Designing a minibinder against a tRNA methyltransferase

A tryptophan on a β-strand is the landmark of this site, with an alanine-rich helix on one side and a loop leading to a second tryptophan on the other. The surface belongs to tRNA (guanine-N(7)-)-methyltransferase from Hyphomicrobiales, and the binder is a helical miniprotein of 85 residues. All structures and binding effects described here are computed, and none has been measured.

Target sequence: MTELLPKLLLDLTRPITLREGRETCLEIGFGGGEHLIEAASQAPEIDFIGCEPFVNGVAKLLSKIDARGLTNISLHQGDAVQILDLLPNDSLTCVYLFYPDPWPKRRHRKRRFVSQENLTRLARVMKPNAQLRFASDIDDYAAWTLARIQACAAFRWKATLAEDWRLPWPNWTQTKYESKAIAAGRHPAYLTFIKQAD

Starting binder: MSKRRFRKEEEELLRRLIKALEDEEDEETIIKYAFALLKFAAEMEFGDDVLDALAGFIIEGYFEGPEEYKEEFIELLREELRRRR

Modelled complex:
Amino acid sequence: MTELLPKLLLDLTRPITLREGRETCLEIGFGGGEHLIEAASQAPEIDFIGCEPFVNGVAKLLSKIDARGLTNISLHQGDAVQILDLLPNDSLTCVYLFYPDPWPKRRHRKRRFVSQENLTRLARVMKPNAQLRFASDIDDYAAWTLARIQACAAFRWKATLAEDWRLPWPNWTQTKYESKAIAAGRHPAYLTFIKQAD
Amino acid sequence: MSKRRFRKEEEELLRRLIKALEDEEDEETIIKYAFALLKFAAEMEFGDDVLDALAGFIIEGYFEGPEEYKEEFIELLREELRRRR
Repeated sequence: MTELLPKLLLDLTRPITLREGRETCLEIGFGGGEHLIEAASQAPEIDFIGCEPFVNGVAKLLSKIDARGLTNISLHQGDAVQILDLLPNDSLTCVYLFYPDPWPKRRHRKRRFVSQENLTRLARVMKPNAQLRFASDIDDYAAWTLARIQACAAFRWKATLAEDWRLPWPNWTQTKYESKAIAAGRHPAYLTFIKQAD
Repeated sequence: MSKRRFRKEEEELLRRLIKALEDEEDEETIIKYAFALLKFAAEMEFGDDVLDALAGFIIEGYFEGPEEYKEEFIELLREELRRRR
């Protein structure tokens, strides 16, 4: 397990090199890795980058990678901004931001990942027509996120009907966090945003 | 520099949302107008308070809040309409 970590860690002392001819997706805050492992298992032709600041989450994901013998995942233990600043322009086809910390007190909302600076970072690294996928069980945060991203011209909310946010994406893996939220009576919101062409 | 004037379709959507709120139309109707306005949000240059309210109607629902919240929201929308005519 610890022997696997050095092979999977991204080297942030150098520009990040992506495999030519392959799509690359990023999960920001992958937690215990339940979504990331299933996404990578289902799409071996796609490369996945996962960012997670907490060592317990990284350790859980490493166990799952080892158990399944996956070779298409790279890791960063730390803040996603470090990766976003080093990724090439127009390099990602999908970004996952699932159940980020909601910081409900008004004075803490600056800690939310969705900010103008981070949306600018995401817009730089996402290809035209790439997807930003967001999930939250906290309605205030989902509404706040929708408002902030929709004010950004680089992104457009992918919705045909106002209700097109209550069903998860195809082949969705319910995480432990999501299962607890649903058991507590909360209903997740699932938002998709499309990176616009310049 | 001041914000641009609304296009006719943008103004019409805003007026329809205001009227739907004043007439206490059903939640589905209010959400549809809020949704349409939010799709134009970047072009319409709404401030954070209007954006939060529009997204709130879509995600959190309208009819579970206090009446003074509705009246405040209607006034925010009217102020935007006045500023951009």

The binder presents its second and third helices to the target. A script picks the changes, and each design is built on and compared with the best so far, called the reference, which is initially the starting binder. Changes always refer to binder residues.

1. The first design, p.Leu51Lys + p.Asp52Tyr + p.Ile59His, alters helix 3. Leu51 grazes the target's Ala147 and Ala151, Asp52 forms a salt bridge with Arg148, and Ile59 lies against Asp139, Ala142, Ala143, Leu146 and Trp165. The modelled interface deteriorates sharply, and no reliable placement of the binder emerges. Losing a charge pair while putting polar groups on largely nonpolar surface could explain this, but the three effects cannot be separated.

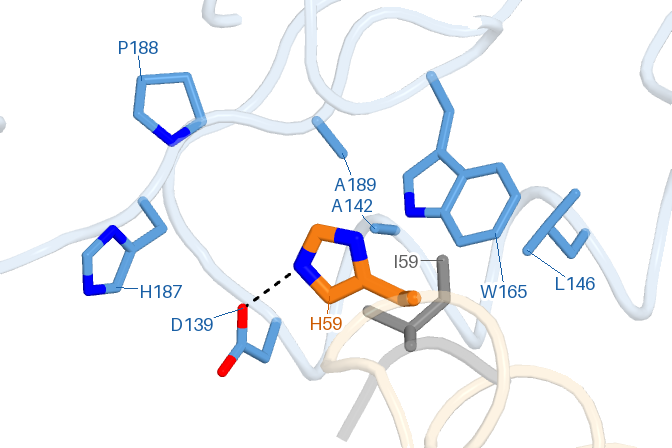
The p.Ile59His change, with the old side chain in gray, the new one in orange and target residues, including Asp139, Leu146 and Trp165, in blue. The close-ups each come from a single predicted structure, whose polar contacts are dashed; the description keeps to bonds found in a majority of the models.

2. In p.Ile31Tyr + p.Ala42Pro + p.Gly56Ser, two changes fall in helix 2 and one in helix 3. Ile31 skims the target's Ala162, Ala42 rests on Ala151 and Ala153, and Gly56 just reaches Ala143. The modelled interface improves, and this design becomes the reference. Tyr31 has no persistent partner, while Pro42 and Ser56 only brush Gln150 and Ala143, respectively. Elsewhere, the binder's Asp48 gains a salt bridge to Arg148 and Leu51 settles against Ala151. The benefit may come from a shift in how the helices sit, though no single change can be credited.

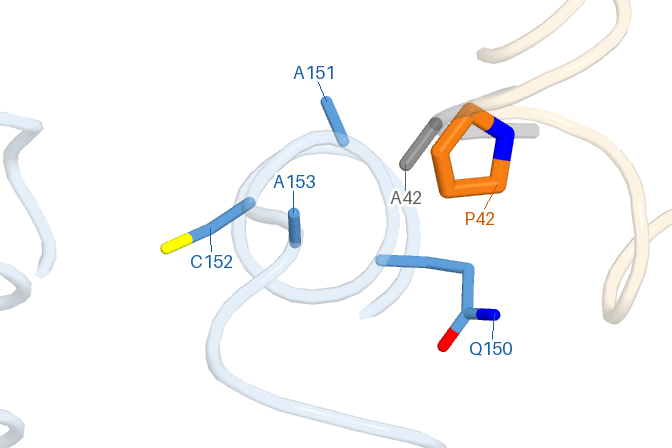
The p.Ala42Pro change beside target residues Gln150 to Ala153.

3. Next comes p.Ser56Asp, at a helix 3 serine that makes only glancing contact with the target's Ala143. Here the modelled interface deteriorates. The new carboxylate lies near the target's Asp140, and repulsion is a likely cause. The binder's Asp48 also loses Arg148. New contacts from Pro42 to Gln150, Glu43 to Arg156 and the Ile59 backbone to Arg166 do not compensate.

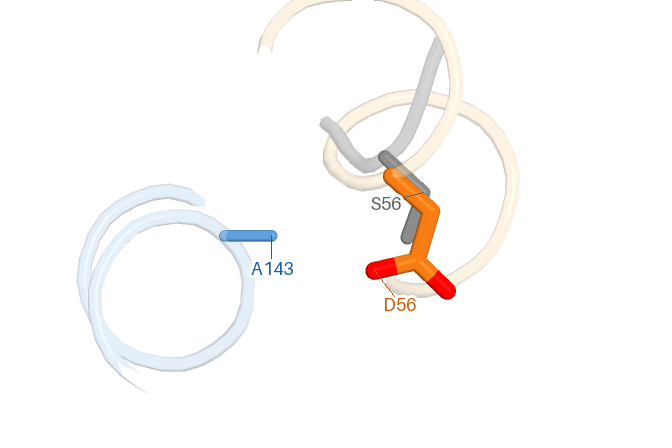
The p.Ser56Asp change next to the target's Ala143.

4. The change p.Ala55Glu replaces a helix 3 methyl group nestled among the target's Ala143, Leu146 and Ala147. A large deterioration of the modelled interface follows, leaving the binder's position uncertain. The two helices approach closely here, so there is probably neither room for a glutamate nor enough water to solvate its charge.

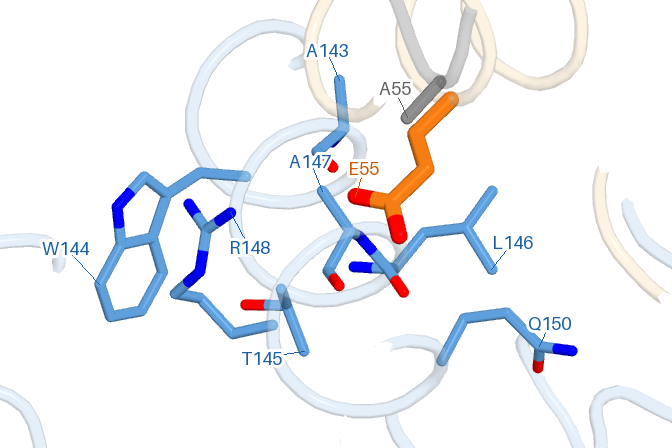
The p.Ala55Glu variant overlaid on the reference pose, with target residues including Ala143, Leu146 and Ala147.

5. Of the residues altered by p.Glu27Trp + p.Ile59Met + p.Glu64Asp, only Ile59 engages the target consistently, at Ala143, Leu146 and Trp165. Glu27 is in helix 2 and Glu64 in a loop. The modelled interface is essentially unchanged in quality, and the reference stays. Met59 keeps the isoleucine's partners and extends to Ala142 and Leu191, while Trp27 and Asp64 find no lasting ones. The binder's Tyr31 gains hydrogen bonds to Trp165 and the Ala162 backbone, and Lys39 gains one to the Ala159 backbone, but Asp48 loses Arg148 and Ile58 loses Trp157. Gains and losses may cancel, and position 59 appears to tolerate another flexible hydrophobic residue.

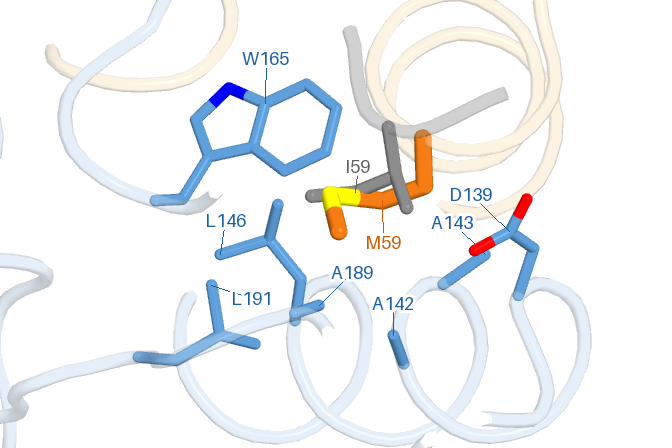
The p.Ile59Met change among target residues including Ala142, Leu146, Trp165 and Leu191.

6. With p.Pro42Val + p.Asp52Asn + p.Ala55Val, the design replaces a proline that brushes the target's Gln150, the aspartate paired with Arg148, and the alanine facing Ala143, Leu146 and Ala147. The modelled interface deteriorates severely, and the binder cannot be placed with any certainty. Asparagine keeps the aspartate's shape without its charge, and valine adds branching where space looks tight. Either could be responsible, and a contribution from Val42 cannot be excluded.

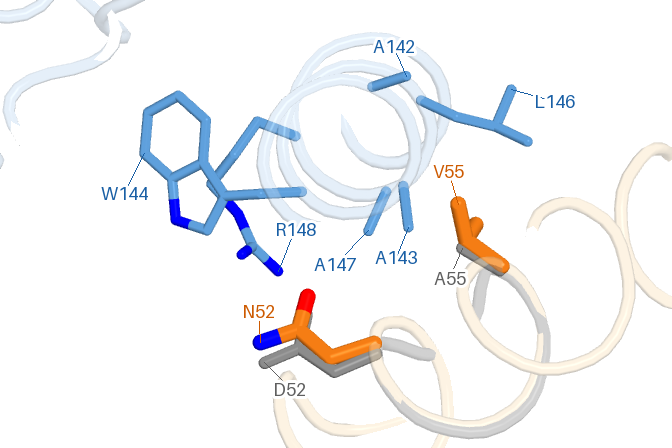
The p.Ala55Val and p.Asp52Asn changes overlaid on the reference pose, near target residues including Ala143, Leu146, Ala147 and Arg148.

7. The single change p.Asp52Ile removes the helix 3 carboxylate that pairs with the target's Arg148. This is enough for the modelled interface to deteriorate greatly. Ile52 merely grazes Ala147 and Arg148, and a new contact between the binder's Ile58 and Trp165 does not make up for it. The salt bridge is probably an anchor, which would fit the poor showing of the designs carrying tyrosine or asparagine here.

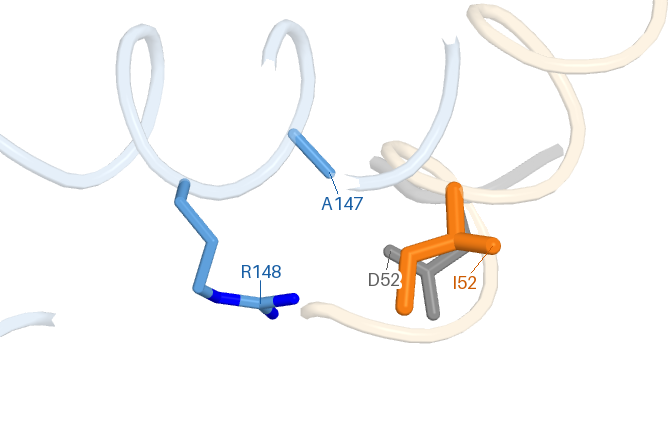
The p.Asp52Ile change facing the target's Ala147 and Arg148.

8. The design p.Glu27Leu + p.Phe35Tyr + p.Ile58Leu involves both binding helices. Glu27 has no regular partner, Phe35 in helix 2 covers the target's Trp157, Thr160 and Leu161, and Ile58 in helix 3 leans on Trp157. Overall, the modelled interface deteriorates. Leu27 stays unengaged and Leu58 keeps Trp157. Tyr35 retains Trp157 and Thr160 and both touches and hydrogen-bonds to Ala159, but gives up Leu161. The binder's Ile59 gains a backbone hydrogen bond to Arg166, while Asp48 loses Arg148. The added hydroxyl may sit awkwardly against the loop, though this design cannot establish that.

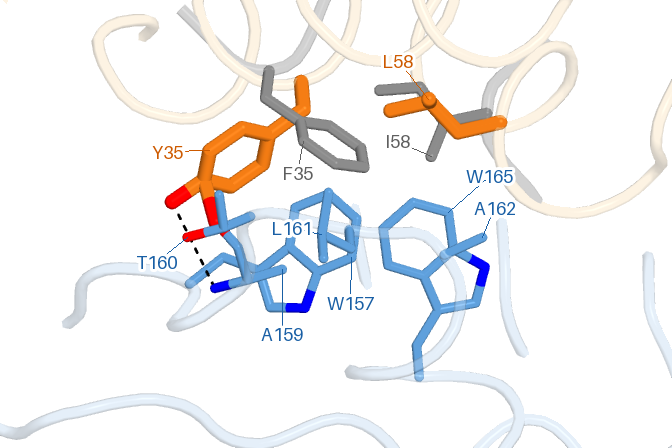
The p.Phe35Tyr and p.Ile58Leu changes, with the target's Trp157, Ala159 to Ala162 and Trp165.

9. In p.Phe35Ile, an aliphatic side chain replaces the ring lying over the target's Trp157, Thr160 and Leu161. The modelled interface improves substantially, making this the new reference. Ile35 keeps those partners and adds Ala159. Further along helix 2, Lys39 gains a backbone hydrogen bond with Arg156 and a hydrogen bond to the Ala159 backbone, and Phe40 comes against Arg156. The smaller side chain probably lets the whole helix sit closer to the target's strand and loop.

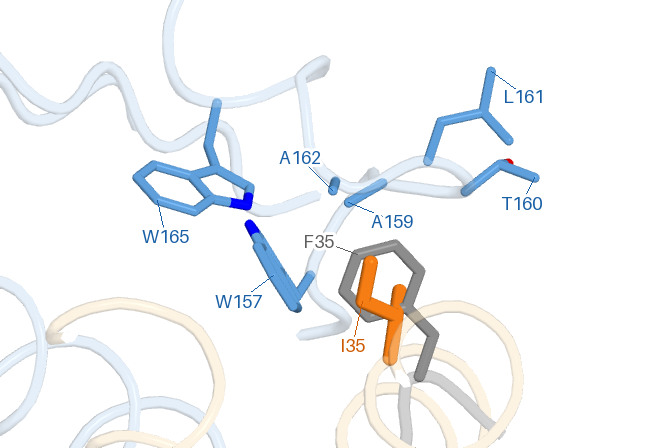
The p.Phe35Ile change against target residues including Trp157, Ala159, Thr160 and Leu161.

10. One turn along helix 2, p.Leu38Gln alters a leucine that contacts the target's Leu146, Gln150 and Trp157 and has a backbone hydrogen bond with Gln150. The result is a steep deterioration of the modelled interface. Gln38 touches the same residues but lacks the hydrogen bond. The binder's Lys39 also loses its backbone bond with Gln150, Phe40 leaves Arg156 and Pro42 leaves Ala153, although Ile59 picks up Ala142. Burying an amide between a leucine and a tryptophan is probably costly, and seems to unsettle the rest of the helix.

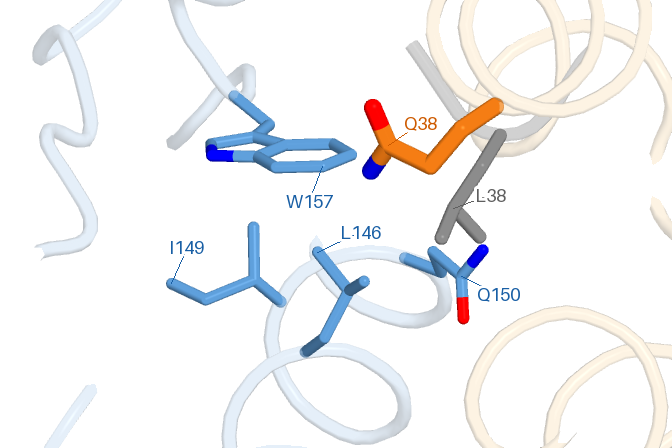
The p.Leu38Gln change amid the target's Leu146, Ile149, Gln150 and Trp157.

11. The combination p.Lys39Ala + p.Glu43Tyr + p.Ser56Asp acts mainly on helix 2. Lys39 lies along the target's Trp157 and Ala159 and forms hydrogen bonds with Gln150, Arg156 and the Ala159 backbone. Glu43 pairs with Arg156, and Ser56 skims Ala143. Relative to the reference, the modelled interface deteriorates. Ala39 only brushes Gln150, Tyr43 finds no stable partner, and Asp56 again sits near Asp140. The binder's Ile35 loses Ala159 and Leu161 and Phe40 loses Arg156, while Glu28 gains Leu161 and Ile59 gains Ala142. Both the stripped polar contacts and the repulsion may contribute.

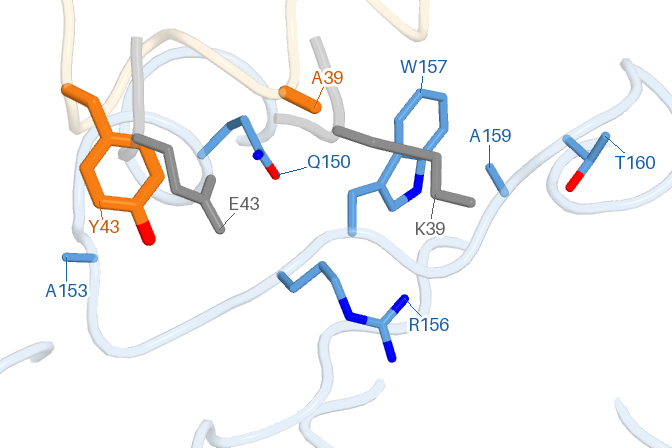
The p.Lys39Ala and p.Glu43Tyr changes near target residues including Gln150, Arg156, Trp157 and Ala159.

12. On its own, p.Ile58Leu reshapes the helix 3 side chain that meets the target's Trp157 and Trp165. The modelled interface improves, and the change is carried into the reference. Leu58 keeps both tryptophans, the binder's Tyr31 now rests on Trp165, and Ile59 reaches Ala142 while losing its backbone bond with Arg166. Leucine branches further from the backbone and suits a helix better, which may ease the fit. Design 8 also carried it, so the setback there probably came from the accompanying changes or the different residue at 35.

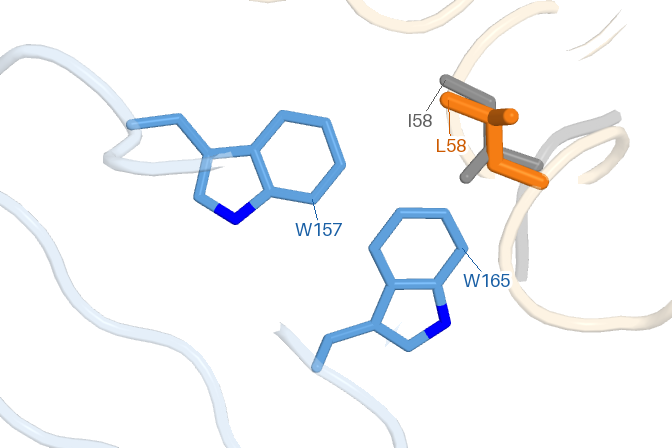
The p.Ile58Leu change with the target's Trp157 and Trp165.

13. In p.Phe40Met + p.Pro42Glu + p.Leu51Arg, the outgoing residues lie against the target's Arg156, Ala153 and Ala151, respectively. With these replaced, the modelled interface deteriorates. Met40 makes no sustained contact, Glu42 grazes Ala151, and Arg51 still rests on Ala151. The binder also loses the backbone bond from Leu38 to Gln150, the salt bridge from Asp48 to Arg148 and the contact of Glu60 with Asp140. An arginine so near the target's Arg148 might disturb the charge pairing, but its effect is not isolated.

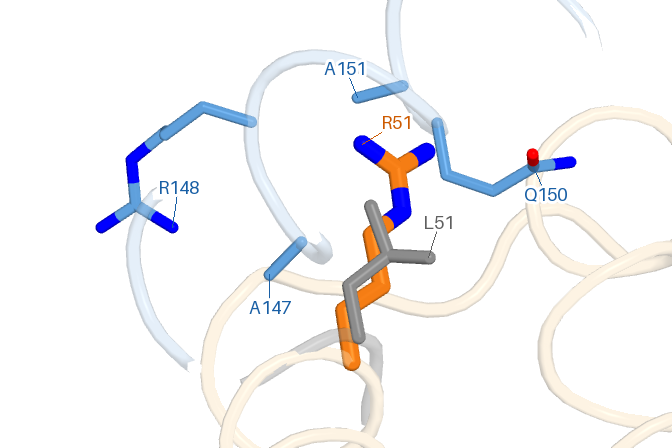
The p.Leu51Arg change beside the target's Ala147, Arg148, Gln150 and Ala151.

14. The design p.Ile35Val + p.Leu58Trp + p.Glu60Ala shrinks two side chains and enlarges one. Ile35 spans the target's Trp157, Ala159, Thr160, Leu161 and Trp165, Leu58 meets both tryptophans, and Glu60 in helix 3 lies against Asp139 and Asp140. The modelled interface deteriorates drastically, with no dependable binding geometry. An indole at 58 may crowd the target's tryptophans and a valine at 35 may leave a gap, but neither these nor Ala60 can be singled out.

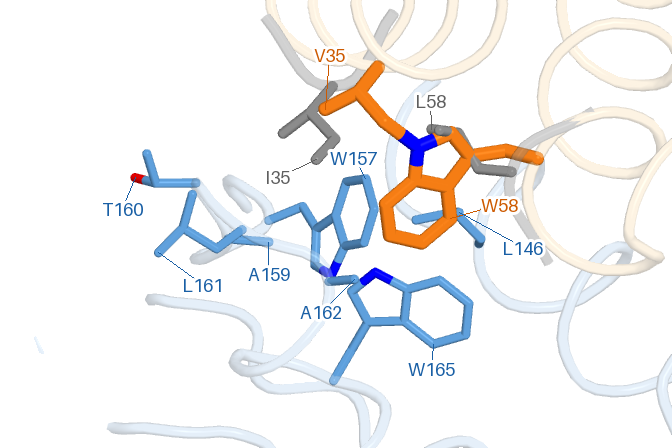
The p.Ile35Val and p.Leu58Trp changes with target residues including Leu146, Trp157, Leu161 and Trp165.

15. The change p.Glu43Asn neutralizes the helix 2 residue that forms a salt bridge with the target's Arg156. The modelled interface deteriorates as a result. Asn43 has no lasting partner, and the binder's Glu60 loses contact with Asp140. A shorter, uncharged side chain presumably cannot hold the arginine.

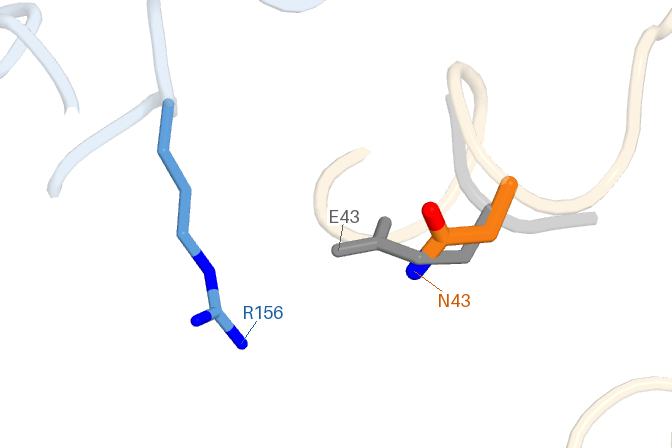
The p.Glu43Asn change opposite the target's Arg156.

The best design overall is design 12, carrying p.Ile31Tyr + p.Phe35Ile + p.Ala42Pro + p.Gly56Ser + p.Ile58Leu. Its modelled interface is confidently predicted and greatly improved over the start.

Final binder: MSKRRFRKEEEELLRRLIKALEDEEDEETIYKYAIALLKFAPEMEFGDDVLDALASFLIEGYFEGPEEYKEEFIELLREELRRRR

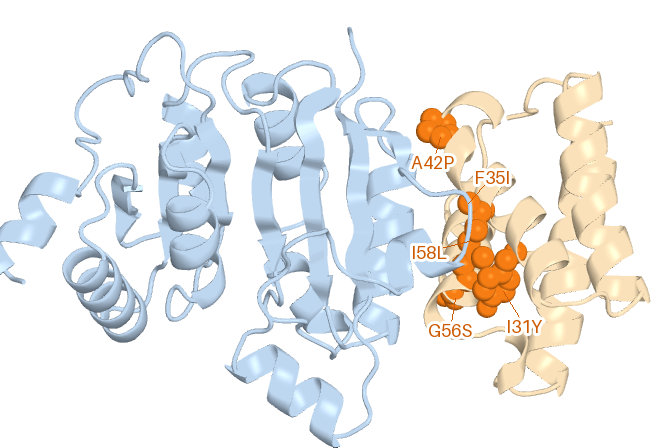
The whole final complex, with the target in pale blue, the binder in pale orange and side chains that differ from the start as orange spheres.

The predictions favor a binder with a snug aliphatic core: isoleucine at 35 and leucines at 38 and 58 around the target's Trp157, and isoleucine, or perhaps methionine, at 59 against Leu146 and Trp165. Position 55 is best kept as alanine where the helices meet. Around this core they favor acidic side chains facing the target's arginines, above all Asp52 at Arg148 and also Glu43 at Arg156. Asp48 and Glu27 add salt bridges to Arg148 and Arg166 in the final model, though neither is tested alone. Lys39 supplies hydrogen bonds along the strand and loop, while Tyr31, Phe40, Pro42 and Leu51 cover the margins.

The predictions argue against an aromatic ring at 35, a polar side chain at 38, a large or charged one at 55, an acid at 56 near the target's Asp140, and loss of the negative charge at 43 or 52.